# Shaping a nanobody loop against a MobA-like domain

A tryptophan, the only one in its chain, sits in a helix beside a short strand on our target, a MobA-like NTP transferase domain-containing protein from Eubacteriales. A script tried mutations in a 126-residue nanobody aimed at this site, comparing each variant with the best design so far, called the reference. All structures and outcomes here were computed, and none was tested by experiment.

Target sequence: MEKIVLILLAAGDSRRFNGNKLLHLFDGKPMYRYLVDEIGKLPETLFEKKIVVTQYQEIMDALGEEGYLVVENHESELGISHSIELGIRAAEAWGDCGFCFAVCDQPYLKGETVRTLVDGFLRSGKGIGCLSCQGELGNPAVFSNRYREELLALEGDVGGRRIIRRHPDDLFLCEVEDGRELVDVDVKKG

Starting nanobody: QVQLVESGGGLVQAGGSLRLSCAASGRTFRISIMGWFRQAPGKEREIVGAISWRSGRTYYADSVRGRVTISRDYAQNTVYLQMNSLKPEDTAVYYCAALPVAIMLSQLEANNMHYWGQGTQVTVSS

Computed backbone of the complex, before any changes:
């Protein structure tokens, strides 16, 4: 079975929040804590290693104490592709692994859904997996190590969705009944 | 590609001092972290300390804290390890290493590093 490294992408800026929306409280809890807490419920063996890519000291301090390898991204203006690159390069310490990319602005995503996606992906024999609800694709997305070079070739604000579109025959879809799990929240309310 | 060349090793008496150098060449603009590691006979390679290339922020392992200083010469792409109050247990091959990813310095381990020098022997006699 291919080993999977989790890569949390947490380095984006948001002008709506005068900084990182991931630190903004959502229903009394920092946005990034929702998914992180759900991941913390999962078996420690699901991921070979957990990596967070971020520029925010608060996230570095918190996740560094929770078993995450912290990767600093000081060039977030280069787009999401740069965070992907840094995560993959840090993951090299664990050999040839697949990559599960997740974002921290999905507060309704359940840990069991992440587990189902990863387990289903590994059993599918496919090279790519992601969530799906009524035809809408969403994060997290899982890539076999065989997509490493294609992932490293991404540029700008282009993420794994581009690779997914190019390889429909190698795609495992994890169907989700509650579409709220795929919703990324970008909320600014006065 | 990044090439690393260490120098400055040798034999020194306990209580003495030694300064190691590591010159980087090639695609040095990709370096985010430079580190020093050591490996004593029969032991695993362990971190001595590291420096963030852009900021100059440093980290030192507890076993050497207070006795070593890492500094850099940004213009010459060189990092230094100044070792003082040397002890026989500091005897090891010392390696320079580099990484193009800014992993939090306190979490660095040998398996994270992408480029290695050939190593230089430091021997501390009693």

Numbering runs sequentially along each chain and follows no antibody scheme. In the starting model, the nanobody's CDR3 loop lay along the target strand from Leu69 to Glu72 and reached the helix carrying Arg89, Ala93 and Trp94. All mutations were in the nanobody, and in CDR3 unless noted.

## 1. N112P

N112P was computed to be unfavorable. Asn112 had only grazed the target's Ala93 and Trp94, whereas proline packed against Ala93. The nanobody's Val101 and Met104 gained packing, but its His114 lost packing against target Arg89. Proline restricts the backbone, so it may have bent the loop at a cost.

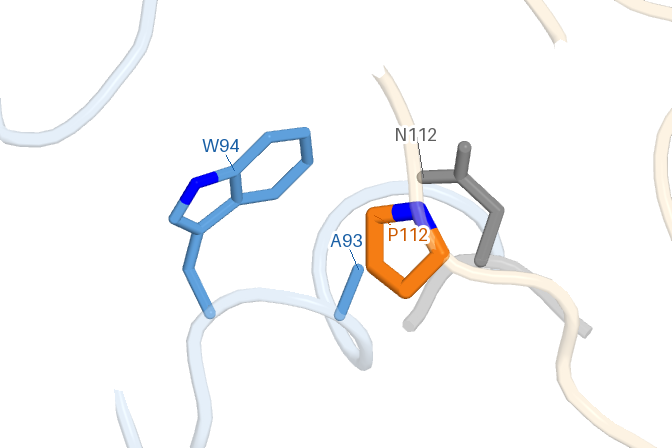
N112P near Ala93 and Trp94, with the old side chain gray, the new one orange and target residues blue. These views use one predicted model apiece and draw its polar contacts as dashes; a bond that most other predictions lack is treated as absent in the text.

## 2. N111V

The computed result for N111V was neutral. Valine turned a glancing contact with the target's Ala93 into proper packing, but that small nonpolar patch apparently offered too little to displace the reference.

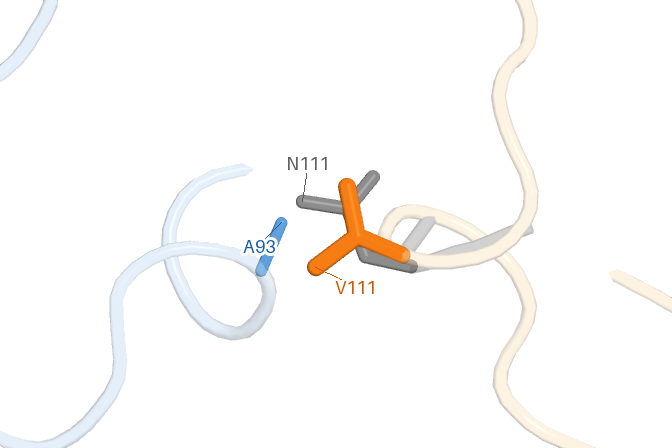
N111V beside the target's Ala93.

## 3. I103T + N111Y

Together, I103T + N111Y were computed to be strongly unfavorable. Ile103 had rested against the target's Leu69, and Asn111 had brushed Ala93. The variant could not be placed reliably on the target. Either a smaller, polar side chain at 103 or a bulky ring at 111 could have been responsible.

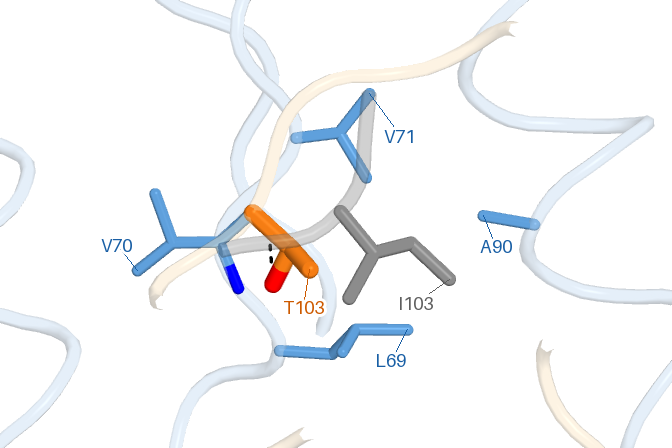
I103T with target residues Leu69, Val70, Val71 and Ala90.

## 4. V101I + A102G + H114Y

This combination was computed to be unfavorable. Val101 had packed on the target's Val71 and Arg89, while isoleucine met Leu86, Arg89 and Ala90. Gly102 kept the backbone hydrogen bond to target Glu72. Tyr114 preserved histidine's hydrogen bonds to Glu92 and the Arg89 backbone, but lost the packing on Arg89. Glycine may have loosened the loop, though no mutation can be singled out.

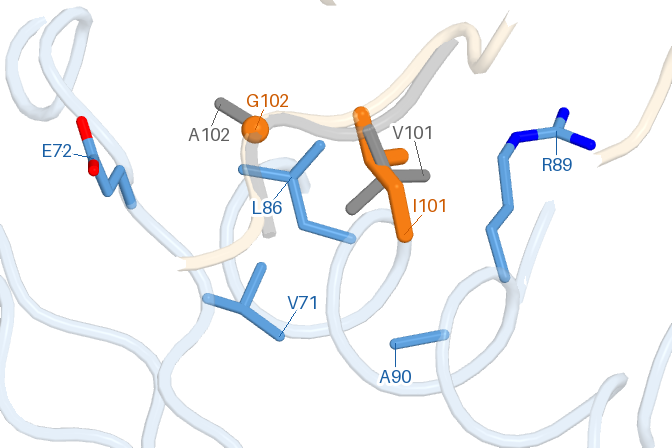
V101I and A102G with target residues Val71, Glu72, Leu86, Arg89 and Ala90.

## 5. A102I

A102I was computed to be neutral, and the reference stayed. Isoleucine retained the backbone hydrogen bond to the target's Glu72 and added packing against it. Elsewhere, the nanobody's Pro100 and Val101 gained helix contacts, but its His114 let go of target Arg89, and its Arg30 came near the like-charged target Arg148. Gains and losses may have cancelled.

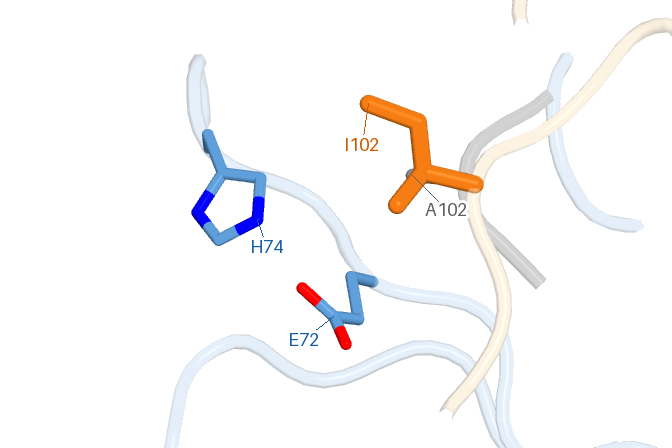
A102I beside the target's Glu72 and His74.

## 6. A102L + N112S

Pairing A102L + N112S left the computed outcome essentially unchanged. Leucine also added packing on the target's Glu72 while keeping the backbone bond, and serine merely skimmed Ala93. Position 102 seemed to have room for a larger side chain, probably because its hydrogen bond uses only main-chain atoms.

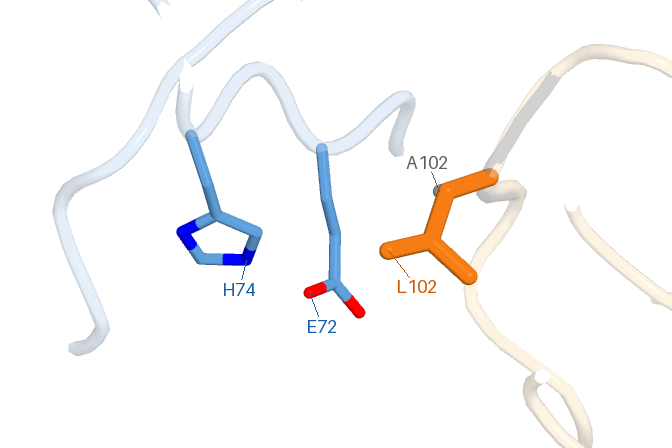
A102L next to target residues Glu72 and His74.

## 7. I103L

On its own, I103L was computed to be strongly unfavorable. Leucine kept isoleucine's packing on the target's Leu69 and also reached Val71, while the nanobody's Gln107 lost packing on target Val70. These modest shifts do not explain so large a drop. The two side chains differ only in where they branch, which suggests that exact shape matters here.

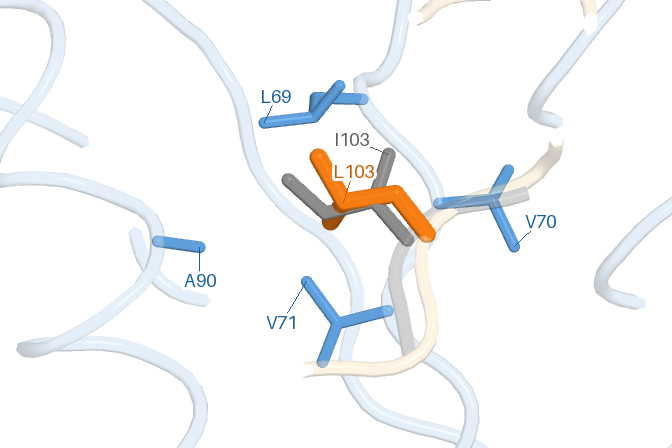
I103L among the target's Leu69, Val70, Val71 and Ala90.

## 8. A102V + I103P + Q107N

A102V + I103P + Q107N was computed to be highly unfavorable, and yielded no dependable binding pose. All three positions had engaged the target strand: Ala102 bonded to Glu72, Ile103 packed on Leu69, and Gln107 hydrogen-bonded to the backbone of Tyr68 and Val70. Proline could distort this stretch, and the shorter asparagine might not reach glutamine's partners, but their effects cannot be separated.

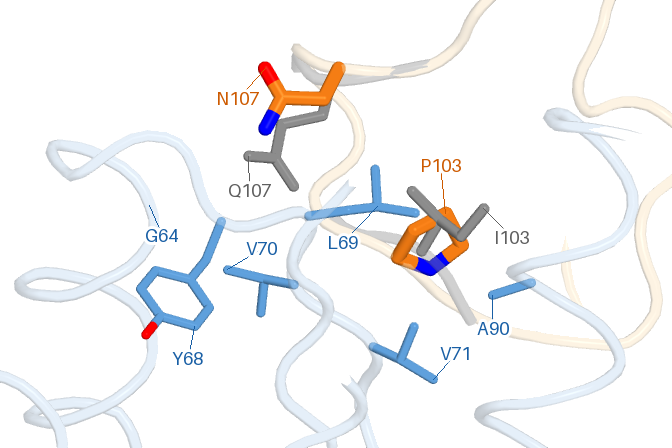
Q107N and I103P, laid onto the earlier design's pose, near target residues Tyr68, Leu69, Val70 and Val71.

## 9. M104I + Q107I + N112M

The trio M104I + Q107I + N112M was computed to be very unfavorable. Met104 had packed on the target's Val70 and paired with its backbone, Gln107 had bonded to the same strand edge, and Asn112 had made only faint contact. The variant's position on the target was uncertain. Isoleucine cannot form glutamine's side-chain hydrogen bonds, which is one plausible cause among the three changes.

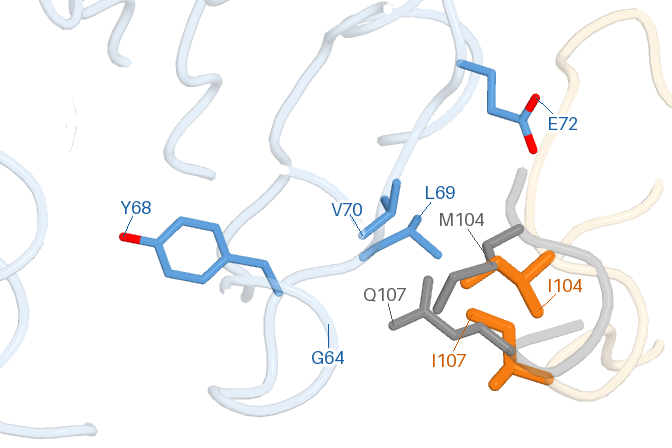
Q107I and M104I near the target's Gly64, Tyr68, Leu69, Val70 and Glu72.

## 10. R54N

In CDR2, R54N was computed to make little difference. Arg54 had been at the fringe of the target's Glu75, and asparagine made no lasting contact. Despite the opposite charges, that pairing seemed to contribute little.

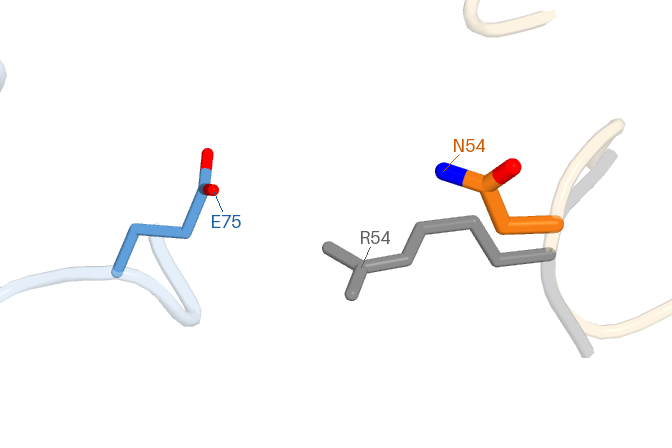
R54N near the target's Glu75.

## 11. N112L

N112L was computed to be favorable and became the new reference. Where asparagine had hardly touched the helix, leucine packed against both Leu69 and Trp94 of the target, although the nanobody's His114 lost its hydrogen bond to target Glu92. Leucine probably had the reach and nonpolar surface to bridge strand and helix, which neither proline nor serine had done.

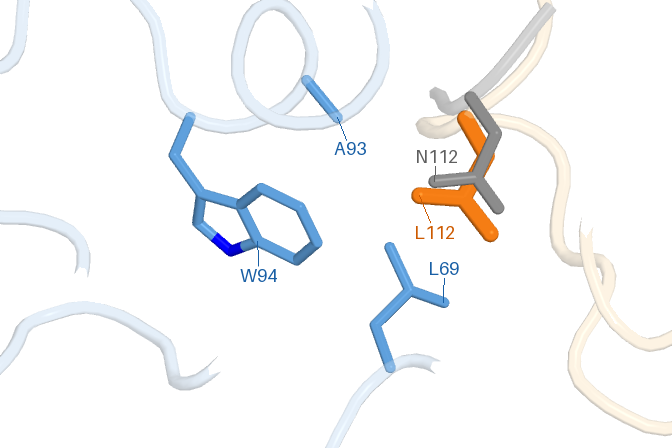
N112L with the target's Leu69, Ala93 and Trp94.

## 12. A102L + M104L

On the Leu112 background, A102L + M104L was computed to be favorable, and both mutations were carried forward. Leu102 added packing on the target's Glu72 and kept the backbone bond. Leu104 retained methionine's packing and backbone bond with Val70. Leucine is less flexible than methionine and may cost less to hold in place, but neither mutation was tried alone, so the credit belongs to the pair.

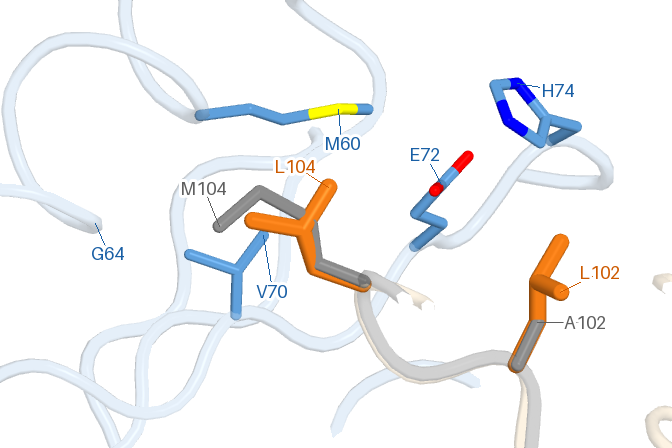
A102L and M104L with target residues Met60, Gly64, Val70, Glu72 and His74.

## 13. P100I + S106R + M113A

The reference advanced with P100I + S106R + M113A, which was computed to be favorable. None of the old residues had held a stable target contact. Ile100 now packed on the target's Arg89, Arg106 formed a salt bridge with Glu65, and Ala113 remained unengaged.

The rest of the loop shifted too. Val101 traded the target's Val71 for Leu86 and Ala90, and Asn111 packed on Ala93. Leu104 lost its backbone bond to Val70, and His114 its packing on Arg89. The new charge pair and helix packing may have outweighed those losses, though the mutations were only assessed together.

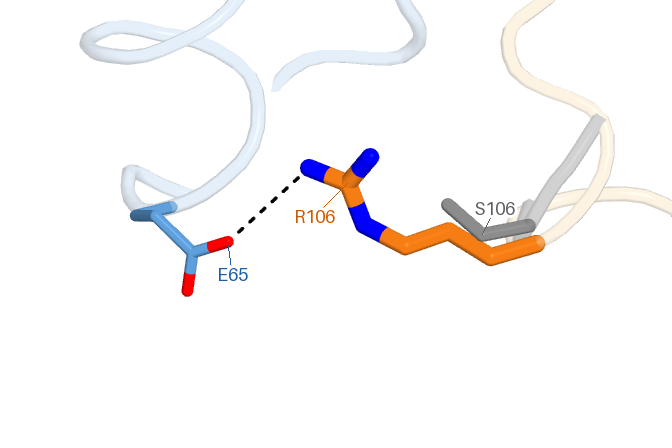
S106R and the target's Glu65.

## 14. I103K

Introducing I103K was computed to be strongly unfavorable. Isoleucine had packed on the target's Leu69, and with lysine no convincing pose emerged. A charged, flexible side chain is probably a poor match for this nonpolar spot, where even leucine had fared badly.

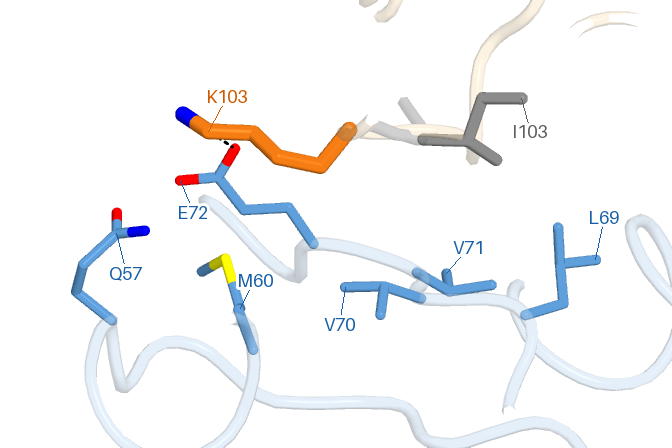
I103K near the target's Gln57, Met60, Leu69, Val70, Val71 and Glu72.

## 15. L102V + L104V

Shortening both leucines with L102V + L104V was computed to be unfavorable, so the reference was kept. Val102 preserved the contacts with the target's Glu72, and Val104 kept the packing on Val70 while restoring the backbone bond. The nanobody's Arg57 even gained a salt bridge to Glu72. The contacts do not account for the decline, though valine may simply cover less surface.

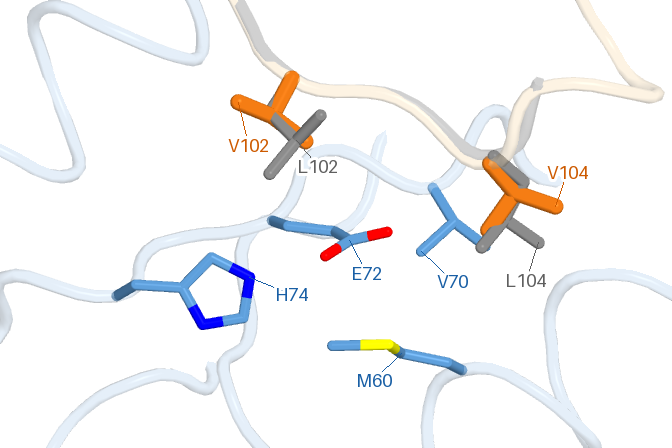
L102V and L104V with the target's Met60, Val70, Glu72 and His74.

## What the predictions favor

The best design was variant 13, carrying P100I + A102L + M104L + S106R + N112L + M113A. It was computed to be far more favorable than the start, with a confidently predicted interface.

Final nanobody: QVQLVESGGGLVQAGGSLRLSCAASGRTFRISIMGWFRQAPGKEREIVGAISWRSGRTYYADSVRGRVTISRDYAQNTVYLQMNSLKPEDTAVYYCAALIVLILLRQLEANLAHYWGQGTQVTVSS

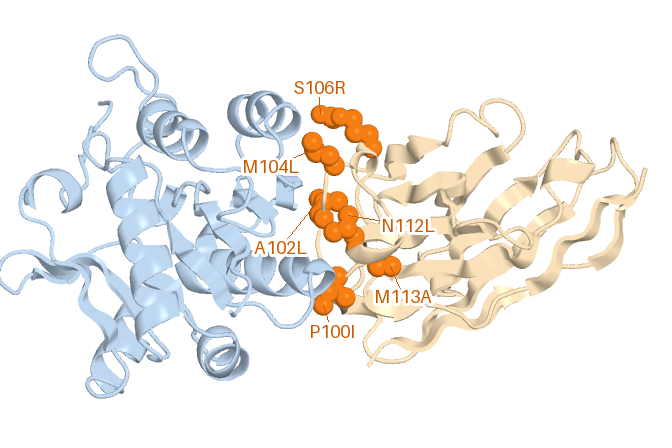
The final complex, with the target pale blue, the nanobody pale orange and side chains that differ from the start as orange spheres.

Along the target strand, the predictions favor a CDR3 with isoleucine at 103 against Leu69, flanked by leucines at 102 and 104 that pack on Glu72 and Val70. The main chain at 102 bonds to Glu72, and glutamine at 107 bonds to the backbone of Tyr68 and Val70.

Against the helix, they favor nonpolar side chains. Leucine at 112, the only gain traced to a single mutation, meets the target's Leu69, Ala93 and Trp94. The nanobody's Ile100 and Val101 cover Arg89, with Val101 also reaching Leu86 and Ala90, while His114 bonds to the Arg89 backbone. Arginine at 106 complements the target's Glu65, though its own contribution was not isolated.

Above all, the predictions argue against replacing Ile103, even with leucine. They also disfavor proline at 112 and paired valines at 102 and 104. Gln107 is probably best kept, although it was only ever changed alongside other residues.